The target is an ASCH domain-containing protein.

Target sequence: MERPKLGLIVREPYASLIVDGRKVWEIRRRKTRHRGPLGIVSGGRLIGQADLVGVEGPFSVEELLAHQEKHLAEEAFLRAYAKDEPLYAWVLENAFRYEKPLHVPRRPGRVMFVDLSEVRW

Starting binder sequence: SEEQELKEIALNLYDVGVFFAFFDDPGAKQELAEAFLMALNQLIEFFPGIDISEYKAAVKAGDFKAISDYMKRFFKENKEFLDAFMKIPDEQ

The two are predicted to dock like this:
């Protein structure tokens, strides 16, 4: 139950699906070396966290469609996002939603990671 | 490196464009439009001949149709060099 220092920007409805424990694979273009707590940030709010425990892949879109129950992404989105390149699954465990969302100061240009050092807990 | 910076800019432009097309929430679209503008500003530091004035006006107006039209045209007109940057291998 360690407080995350790093946040991951995820759009709704997928951010809620993660913190509610329904989406256990976050599909990204790249691997990451980060492990452990990861805050889930959507719309400038830190709504919960999960533990990043591993990275699986590379996957084609076809391979990801065989695991749709894990990532919950639609085929059309995956095909547009992949652009015929392989994708990776960031494997999440121990997700939970915070009782109150926390404000995350806006960092223009950030589309993936955000530093949570300025969050008021 | 400069090559890794160009790769990052090209991927940000492309990914934001995809997200803009697939997420309908107006607040999310505005944030994505601004992220695209930030990435465009970074790109023109390397390529000052690219004109982003039309896009800046569209963002200021909150004109999502104009934003979308610019994104589509931008990717169509710049496909070859953006694809080349996006395929640069990651540094080890």
């Amino acid at each position: 139950m360690e407080r995350p220092k790093l946040g991951l920007i995820v759009r709704e409805p997928y951010a809620s699906l993660i913190v509610d424990g329904r989406k256990v694979w976050e599909i990204r273009r790249r691997k990451t070396r980060h492990r452990g707590p990861l805050g889930i940030v959507s719309g400038g709010r830190l709504i919960g966290q999960a533990d990043l425990v591993g990275v699986e892949g590379p996957f084609s879109v076809e391979e990801l469609l065989a695991h749709q129950e894990k990532h919950l992404a639609e085929e059309a989105f995956l095909r547009a996002y992949a652009k015929d390149e392989p994708l990776y699954a960031w494997v999440l465990e121990n997700a939970f939603r915070y009782e109150k969302p926390l404000h995350v100061p806006r960092r223009p240009g950030r589309v993936m990671f955000v530093d949570l050092s300025e969050v008021r807990w | 490196s400069e090559e890794q910076e160009l790769k990052e800019i090209a991927l940000n432009l492309y990914d934001v464009g995809v997200f803009f097309a697939f997420f309908d929430d107006p607040g999310a679209k505005q944030e994505l439009a601004e992220a695209f503008l930030m990435a465009l500003n970074q790109l023109i530091e390397f390529f000052p001949g690219i004109d982003i004035s039309e896009y800046k006006a569209a963002v200021k107006a909150g004109d999502f149709k104009a934003i979308s039209d610019y994104m589509k045209r931008f990717f169509k007109e710049n496909k070859e060099f953006l694809d080349a940057f996006m395929k640069i291998p990651d540094e080890q």

Every structure and outcome here comes from computational prediction, not from measurement.

## Trial 1: Y14H

Y14, in the binder's first helix, hydrogen-bonds to the backbone of target A80 and rests against target K83. The binder with Y14H is predicted to bind more avidly than the starting design.

Histidine keeps both contacts and adds a hydrogen bond to the backbone of target Y81. That bond may help, or a ring without tyrosine's projecting hydroxyl may simply fit better. This variant becomes the running best.

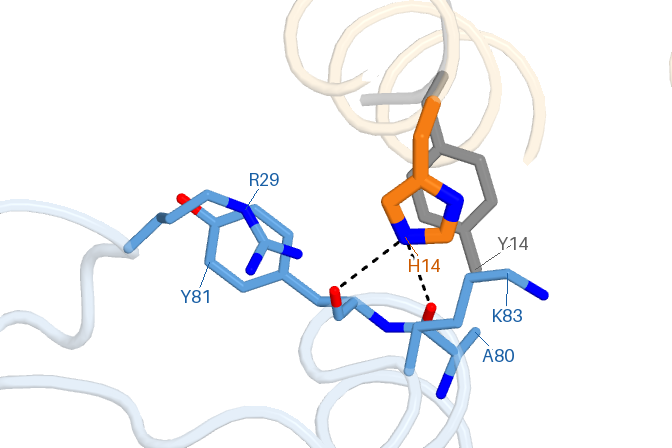
Y14H beside target R29, A80, Y81 and K83, with the old side chain gray, the new one orange and target residues blue. These views use one predicted model apiece and draw its polar contacts as dashes; the text goes by what most predictions agree on, which may be fewer bonds.

## Trial 2: F22S

Further along the first helix, binder F22 lies against target R11 and a helical patch formed by A76, F77 and A80. After F22S, the binder is expected to show a large loss in affinity relative to the running best.

The variant cannot be placed reliably on the target. Small, polar serine probably leaves bare the hydrophobic surface that the ring covers. F22 stays.

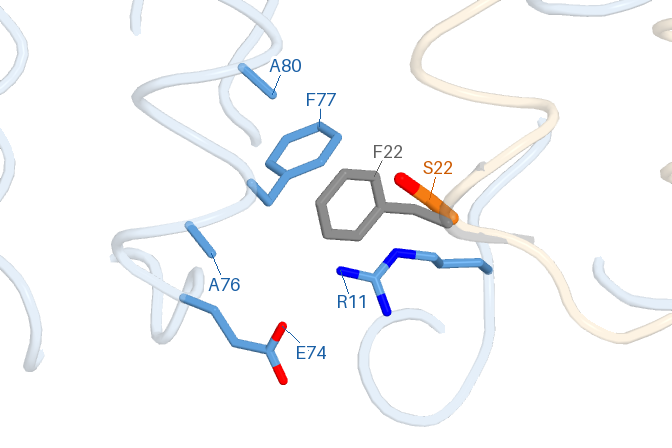
F22S overlaid on the earlier pose, with target R11, A76, F77 and A80.

## Trial 3: F19V

Binder F19, a helical turn before F22, meets the aromatic rings of target F77 and Y81. Computed against the running best, F19V is negative for binding.

Valine only grazes those rings, and binder F22 loses contact with target A80. A short, branched side chain seems to lack the reach needed here, even though it is hydrophobic. The substitution is dropped.

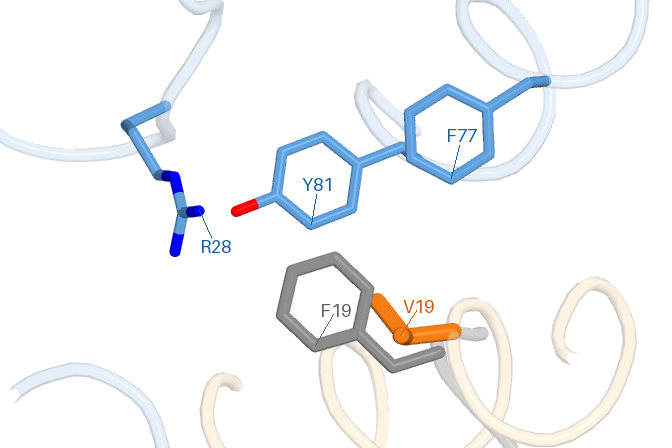
F19V beside target R28, F77 and Y81.

## Trial 4: F19M and F23S

This trial changes both F19, which contacts target F77 and Y81, and F23, a binder loop residue lying against target I9, V10 and R11. My read of the prediction for F19M with F23S: probably a large gain in affinity.

The binder shifts on the target. M19 keeps the aromatic contacts and reaches target M112, while S23 just brushes target R11. Binder N12 and V16 gain contacts with target V111 and M112, respectively, and F22 trades its packing against R11 for a backbone hydrogen bond. Flexible methionine and a smaller loop residue may let the helix settle better, but neither can be credited alone. Both enter the running best.

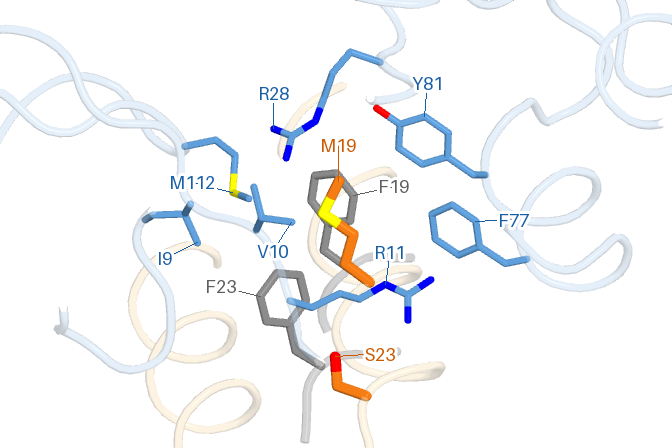
F19M and F23S with target I9, V10, R11, F77, Y81 and M112.

## Trial 5: D15Y

D15, in the binder's first helix, forms a salt bridge with target R29 and sits against target Y81. In the model, D15Y strongly disfavors complex formation compared with the running best.

No dependable binding arrangement emerges. Tyrosine removes the negative charge facing the arginine and adds considerable bulk, either of which could be responsible. D15 is retained.

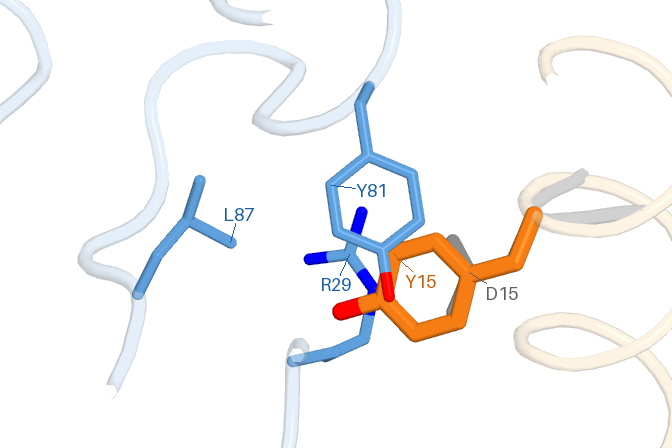
D15Y overlaid on the earlier pose, with target R29, Y81 and L87.

## Trial 6: F22A

Binder F22 now has a backbone hydrogen bond with target R11 and still covers target A76, F77 and A80. The binder with F22A is predicted to bind far less avidly than the running best.

As with serine, the binder's placement becomes uncertain. Alanine is nonpolar and suits a helix, so the shared problem is probably the missing ring. The running best is unchanged.

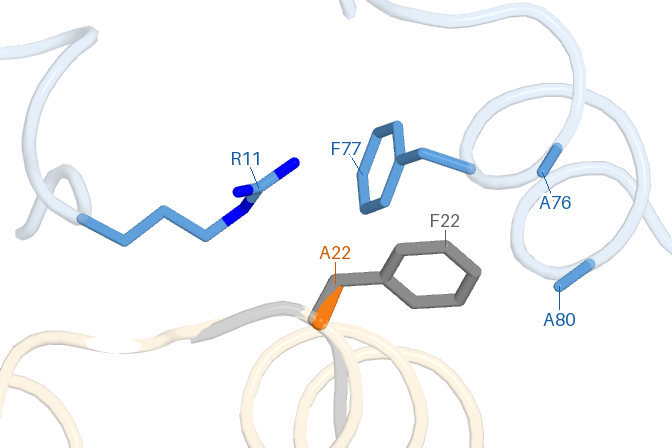
F22A overlaid on the earlier pose, with target R11, A76, F77 and A80.

## Trial 7: N12D and M19F

In the binder's first helix, N12 touches target V111, and M19 touches target F77, Y81 and M112. After N12D and M19F, the binder is expected to show a loss in affinity relative to the running best.

Both positions keep those partners, while D12 adds a salt bridge to target R30 and F19 reaches target R28. Nearby, binder H14 loses its hydrogen bond to target A80 and gains one to R29. These contacts do not readily explain the loss, and the two substitutions cannot be separated. Neither is kept.

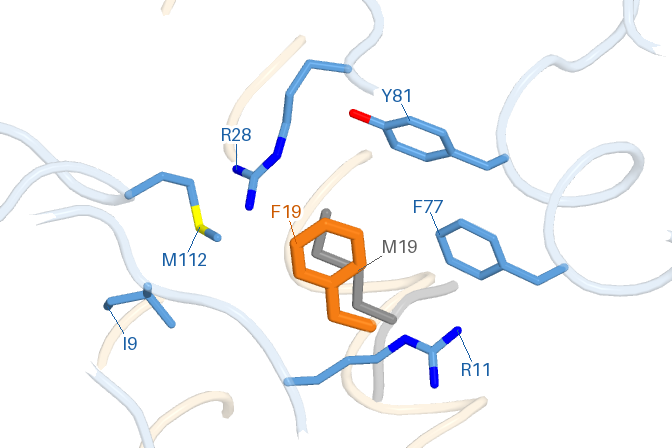
M19F beside target R28, F77, Y81 and M112.

## Trial 8: D15L and E31L

Binder D15 pairs with target R29. E31, in the binder's second helix, nestles against target I9, S42 and G43 and hydrogen-bonds to the backbone of G43 and G44. Computed against the running best, D15L with E31L is strongly negative for binding.

The prediction yields no trustworthy complex. Leucine can replace neither the salt bridge nor the side-chain hydrogen bonds, so either substitution could account for the result. Both are discarded.

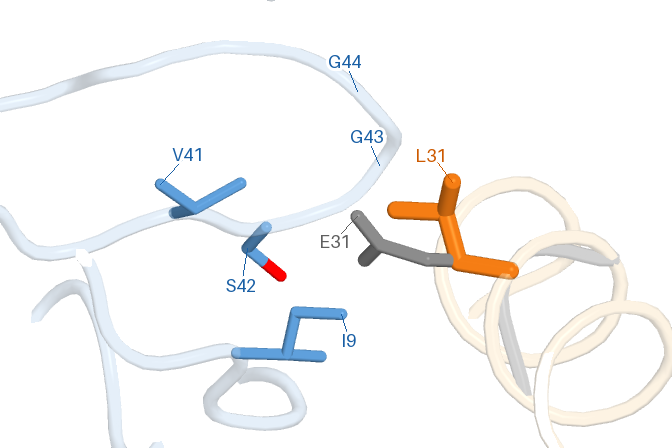
E31L overlaid on the earlier pose, with target I9, S42, G43 and G44.

## Trial 9: E8F

Early in the first helix, binder E8 makes a salt bridge with R30 in a target loop. E8F is predicted to disfavor complex formation strongly relative to the running best.

Phenylalanine still lies against R30, but the charge pairing is gone. Binder K7 is also close to that arginine, so the glutamate may both attract R30 and offset repulsion from the lysine. E8 stays.

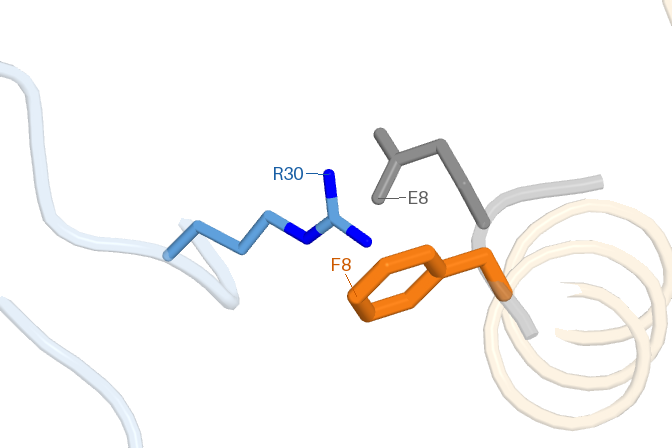
E8F beside target R30.

## Trial 10: E31N

Binder E31, which hydrogen-bonds to the target backbone at G43 and G44, now changes alone. The binder with E31N is expected to bind much less avidly than the running best.

Its position on the target is unresolved. Asparagine can form hydrogen bonds, but it is shorter than glutamate and uncharged. This target loop probably calls for glutamate's reach, its carboxylate or both, so E31 remains in the running best.

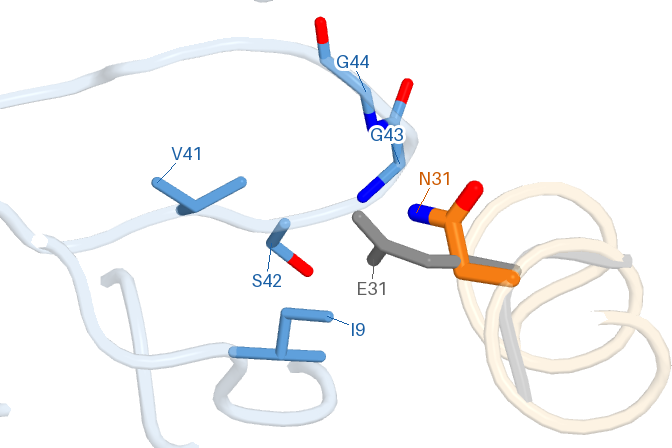
E31N overlaid on the earlier pose, with target I9, S42, G43 and G44.

## Trial 11: D15L

This trial replaces binder D15, the partner of target R29 and Y81, while leaving E31 intact. After D15L, the binder is predicted to show a large loss in affinity relative to the running best.

Again there is no reliable placement. Leucine is much closer to aspartate in size than tyrosine is, which points to the lost charge as the likely common cause. D15L is set aside.

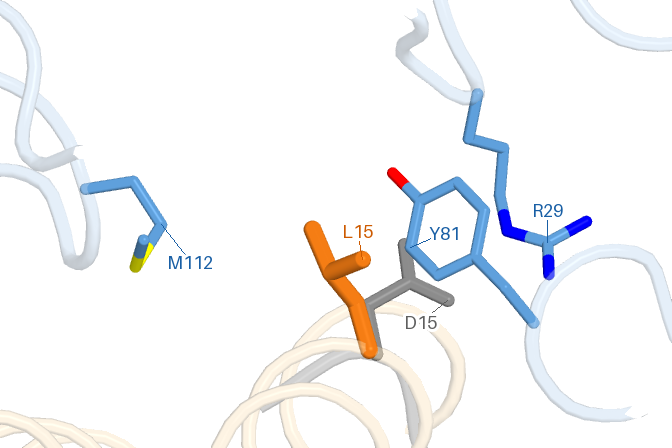
D15L overlaid on the earlier pose, with target R29, Y81 and M112.

## Trial 12: S23Y

S23, in the loop after the binder's first helix, makes only glancing contact with target R11. Computed against the running best, S23Y is strongly negative for binding.

Tyrosine lies against R11 and the target's own Y14. However, contacts that arrived in trial 4 disappear: binder N12 with target V111, binder V16 with target M112, and the backbone hydrogen bond between binder F22 and target R11. An aromatic ring here probably keeps the first helix from seating as well. Serine stays.

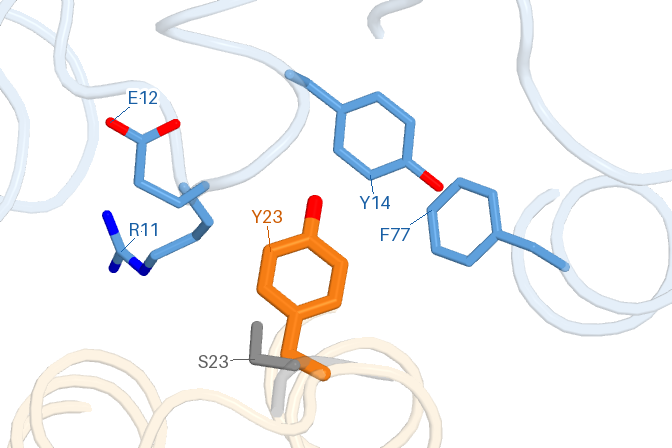
S23Y beside target R11, E12, Y14 and F77.

## Trial 13: A35L and M38E

In the binder's second helix, A35 touches target V111, and M38 touches target P108 and V111. My read of the prediction for A35L with M38E: probably a large loss in affinity against the running best.

L35 additionally reaches target I9, while E38 only skims target R107, P108 and G109. Binder V16 and L32 lose target M112, and binder E31 loses target S42. Leucine may crowd the interface, or glutamate may be a poor match for the nonpolar surface under methionine. The trial cannot distinguish these, and neither substitution is carried forward.

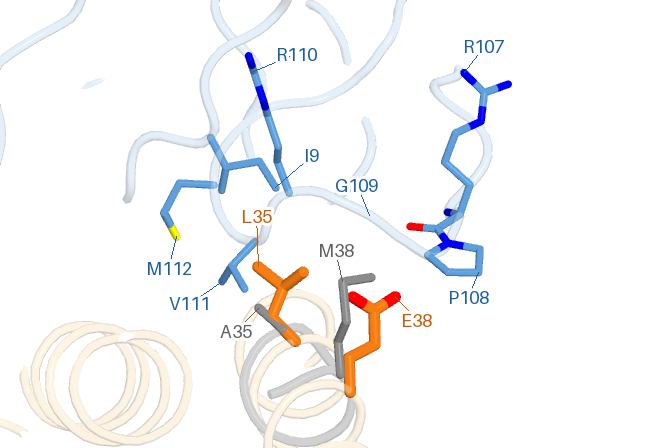
A35L and M38E with target I9, R107, P108, G109, V111 and M112.

## Trial 14: A28S

A28, near the start of the binder's second helix, rests against target R11. In the model, A28S favors complex formation compared with the running best.

Serine keeps that contact and hydrogen-bonds to the backbone of target E12. Binder D25 and L32 gain contacts with target E12 and R11, respectively, and binder Q42 hydrogen-bonds to the backbone of target G109. The hydroxyl probably supplies a polar partner for the loop with little added bulk. A28S joins the running best.

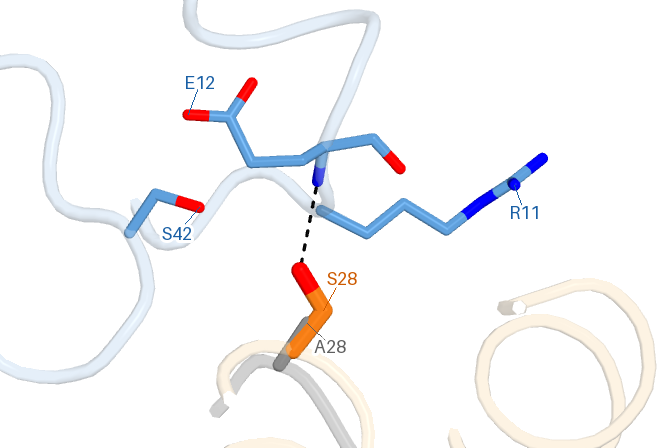
A28S beside target R11, E12 and S42.

## Trial 15: N12V and D15Y

Binder N12 touches target V111, while binder D15 contacts target Y81 and pairs with R29. The binder with N12V and D15Y is predicted to bind far less avidly than the running best.

The modelled complex is too uncertain to interpret. D15Y alone has the same effect in trial 5, so it probably suffices here. N12V does not rescue it, and its own effect is unknown. Both are dropped.

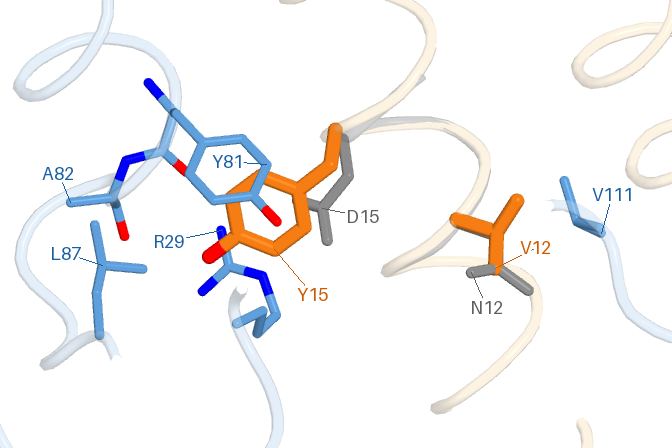
N12V and D15Y overlaid on the earlier pose, with target R29, Y81 and V111.

## Trial 16: F22H

Histidine replaces binder F22 over target A76, F77 and A80. After F22H, the binder is expected to show a large loss in affinity relative to the running best.

This variant also finds no well-defined placement. Taken with serine and alanine, the smaller, more polar ring suggests that this patch needs a side chain both large and hydrophobic. F22 is retained.

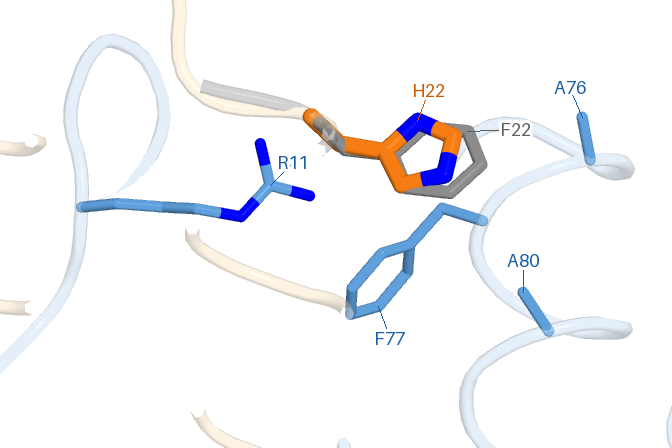
F22H overlaid on the earlier pose, with target R11, A76, F77 and A80.

## Trial 17: V16E

V16, in the binder's first helix, sits against target M112. Computed against the running best, V16E is negative for binding.

Glutamate gives up M112 and scarcely reaches target V111. Binder N12, M19 and E31 also lose contact with target V111, Y81 and I9, respectively. Although the target has many arginines nearby, this spot is nonpolar and probably accommodates a charge poorly. V16 stays.

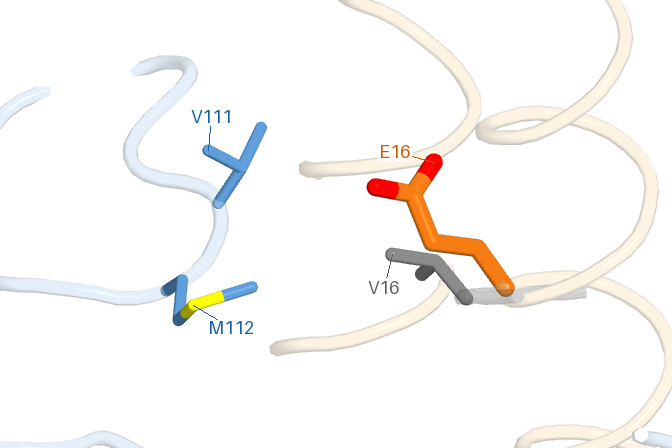
V16E beside target V111 and M112.

## Trial 18: H14F

Binder H14 hydrogen-bonds to the backbone of target A80 and Y81 and leans on target K83. My read of the prediction for H14F: probably no real difference in affinity from the running best.

Phenylalanine loses the hydrogen bonds but lies against Y81 and K83, while binder L11 and M38 pick up target R30 and R106, respectively. Packing may compensate, so histidine's hydrogen bonds appear dispensable. The running best keeps H14.

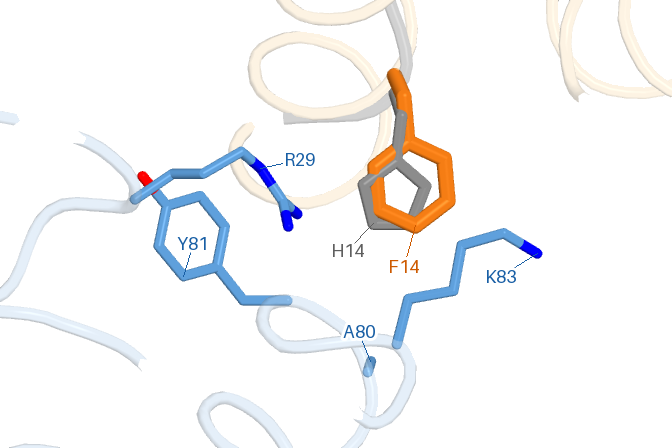
H14F beside target R29, A80, Y81 and K83.

## What the predictions favor

The overall best is the design from trial 14, carrying Y14H, F19M, F23S and A28S. Its interface is modelled with confidence, and it is predicted to bind far better than the starting design.

Final binder sequence: SEEQELKEIALNLHDVGVMFAFSDDPGSKQELAEAFLMALNQLIEFFPGIDISEYKAAVKAGDFKAISDYMKRFFKENKEFLDAFMKIPDEQ

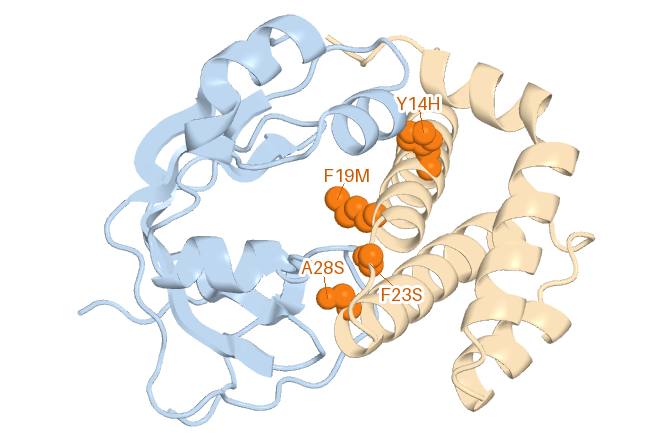
The final complex, with the target pale blue, the binder pale orange and the side chains that differ from the start as orange spheres.

The predictions favor a binder whose first helix lays hydrophobic side chains across target A76, F77, A80, Y81 and M112. That means phenylalanine at binder position 22, a long nonpolar residue at 19 and a nonpolar one such as valine at 16. Methionine at 19 does well, though it is only introduced alongside F23S.

Around this core, they favor acidic binder residues with specific partners: E8 for target R30, D15 for target R29, and E31 for the target backbone at G43 and G44. Serine suits binder positions 23 and 28, near target R11, and position 14 accepts histidine or phenylalanine about equally.

The changes to avoid in the binder are removing those acids, making position 22 smaller or polar, shortening 19 to valine, putting glutamate at 16, placing a bulky ring at 23, and combining A35L with M38E or N12D with M19F. An added contact does not by itself mean better predicted binding, especially when contacts elsewhere are lost.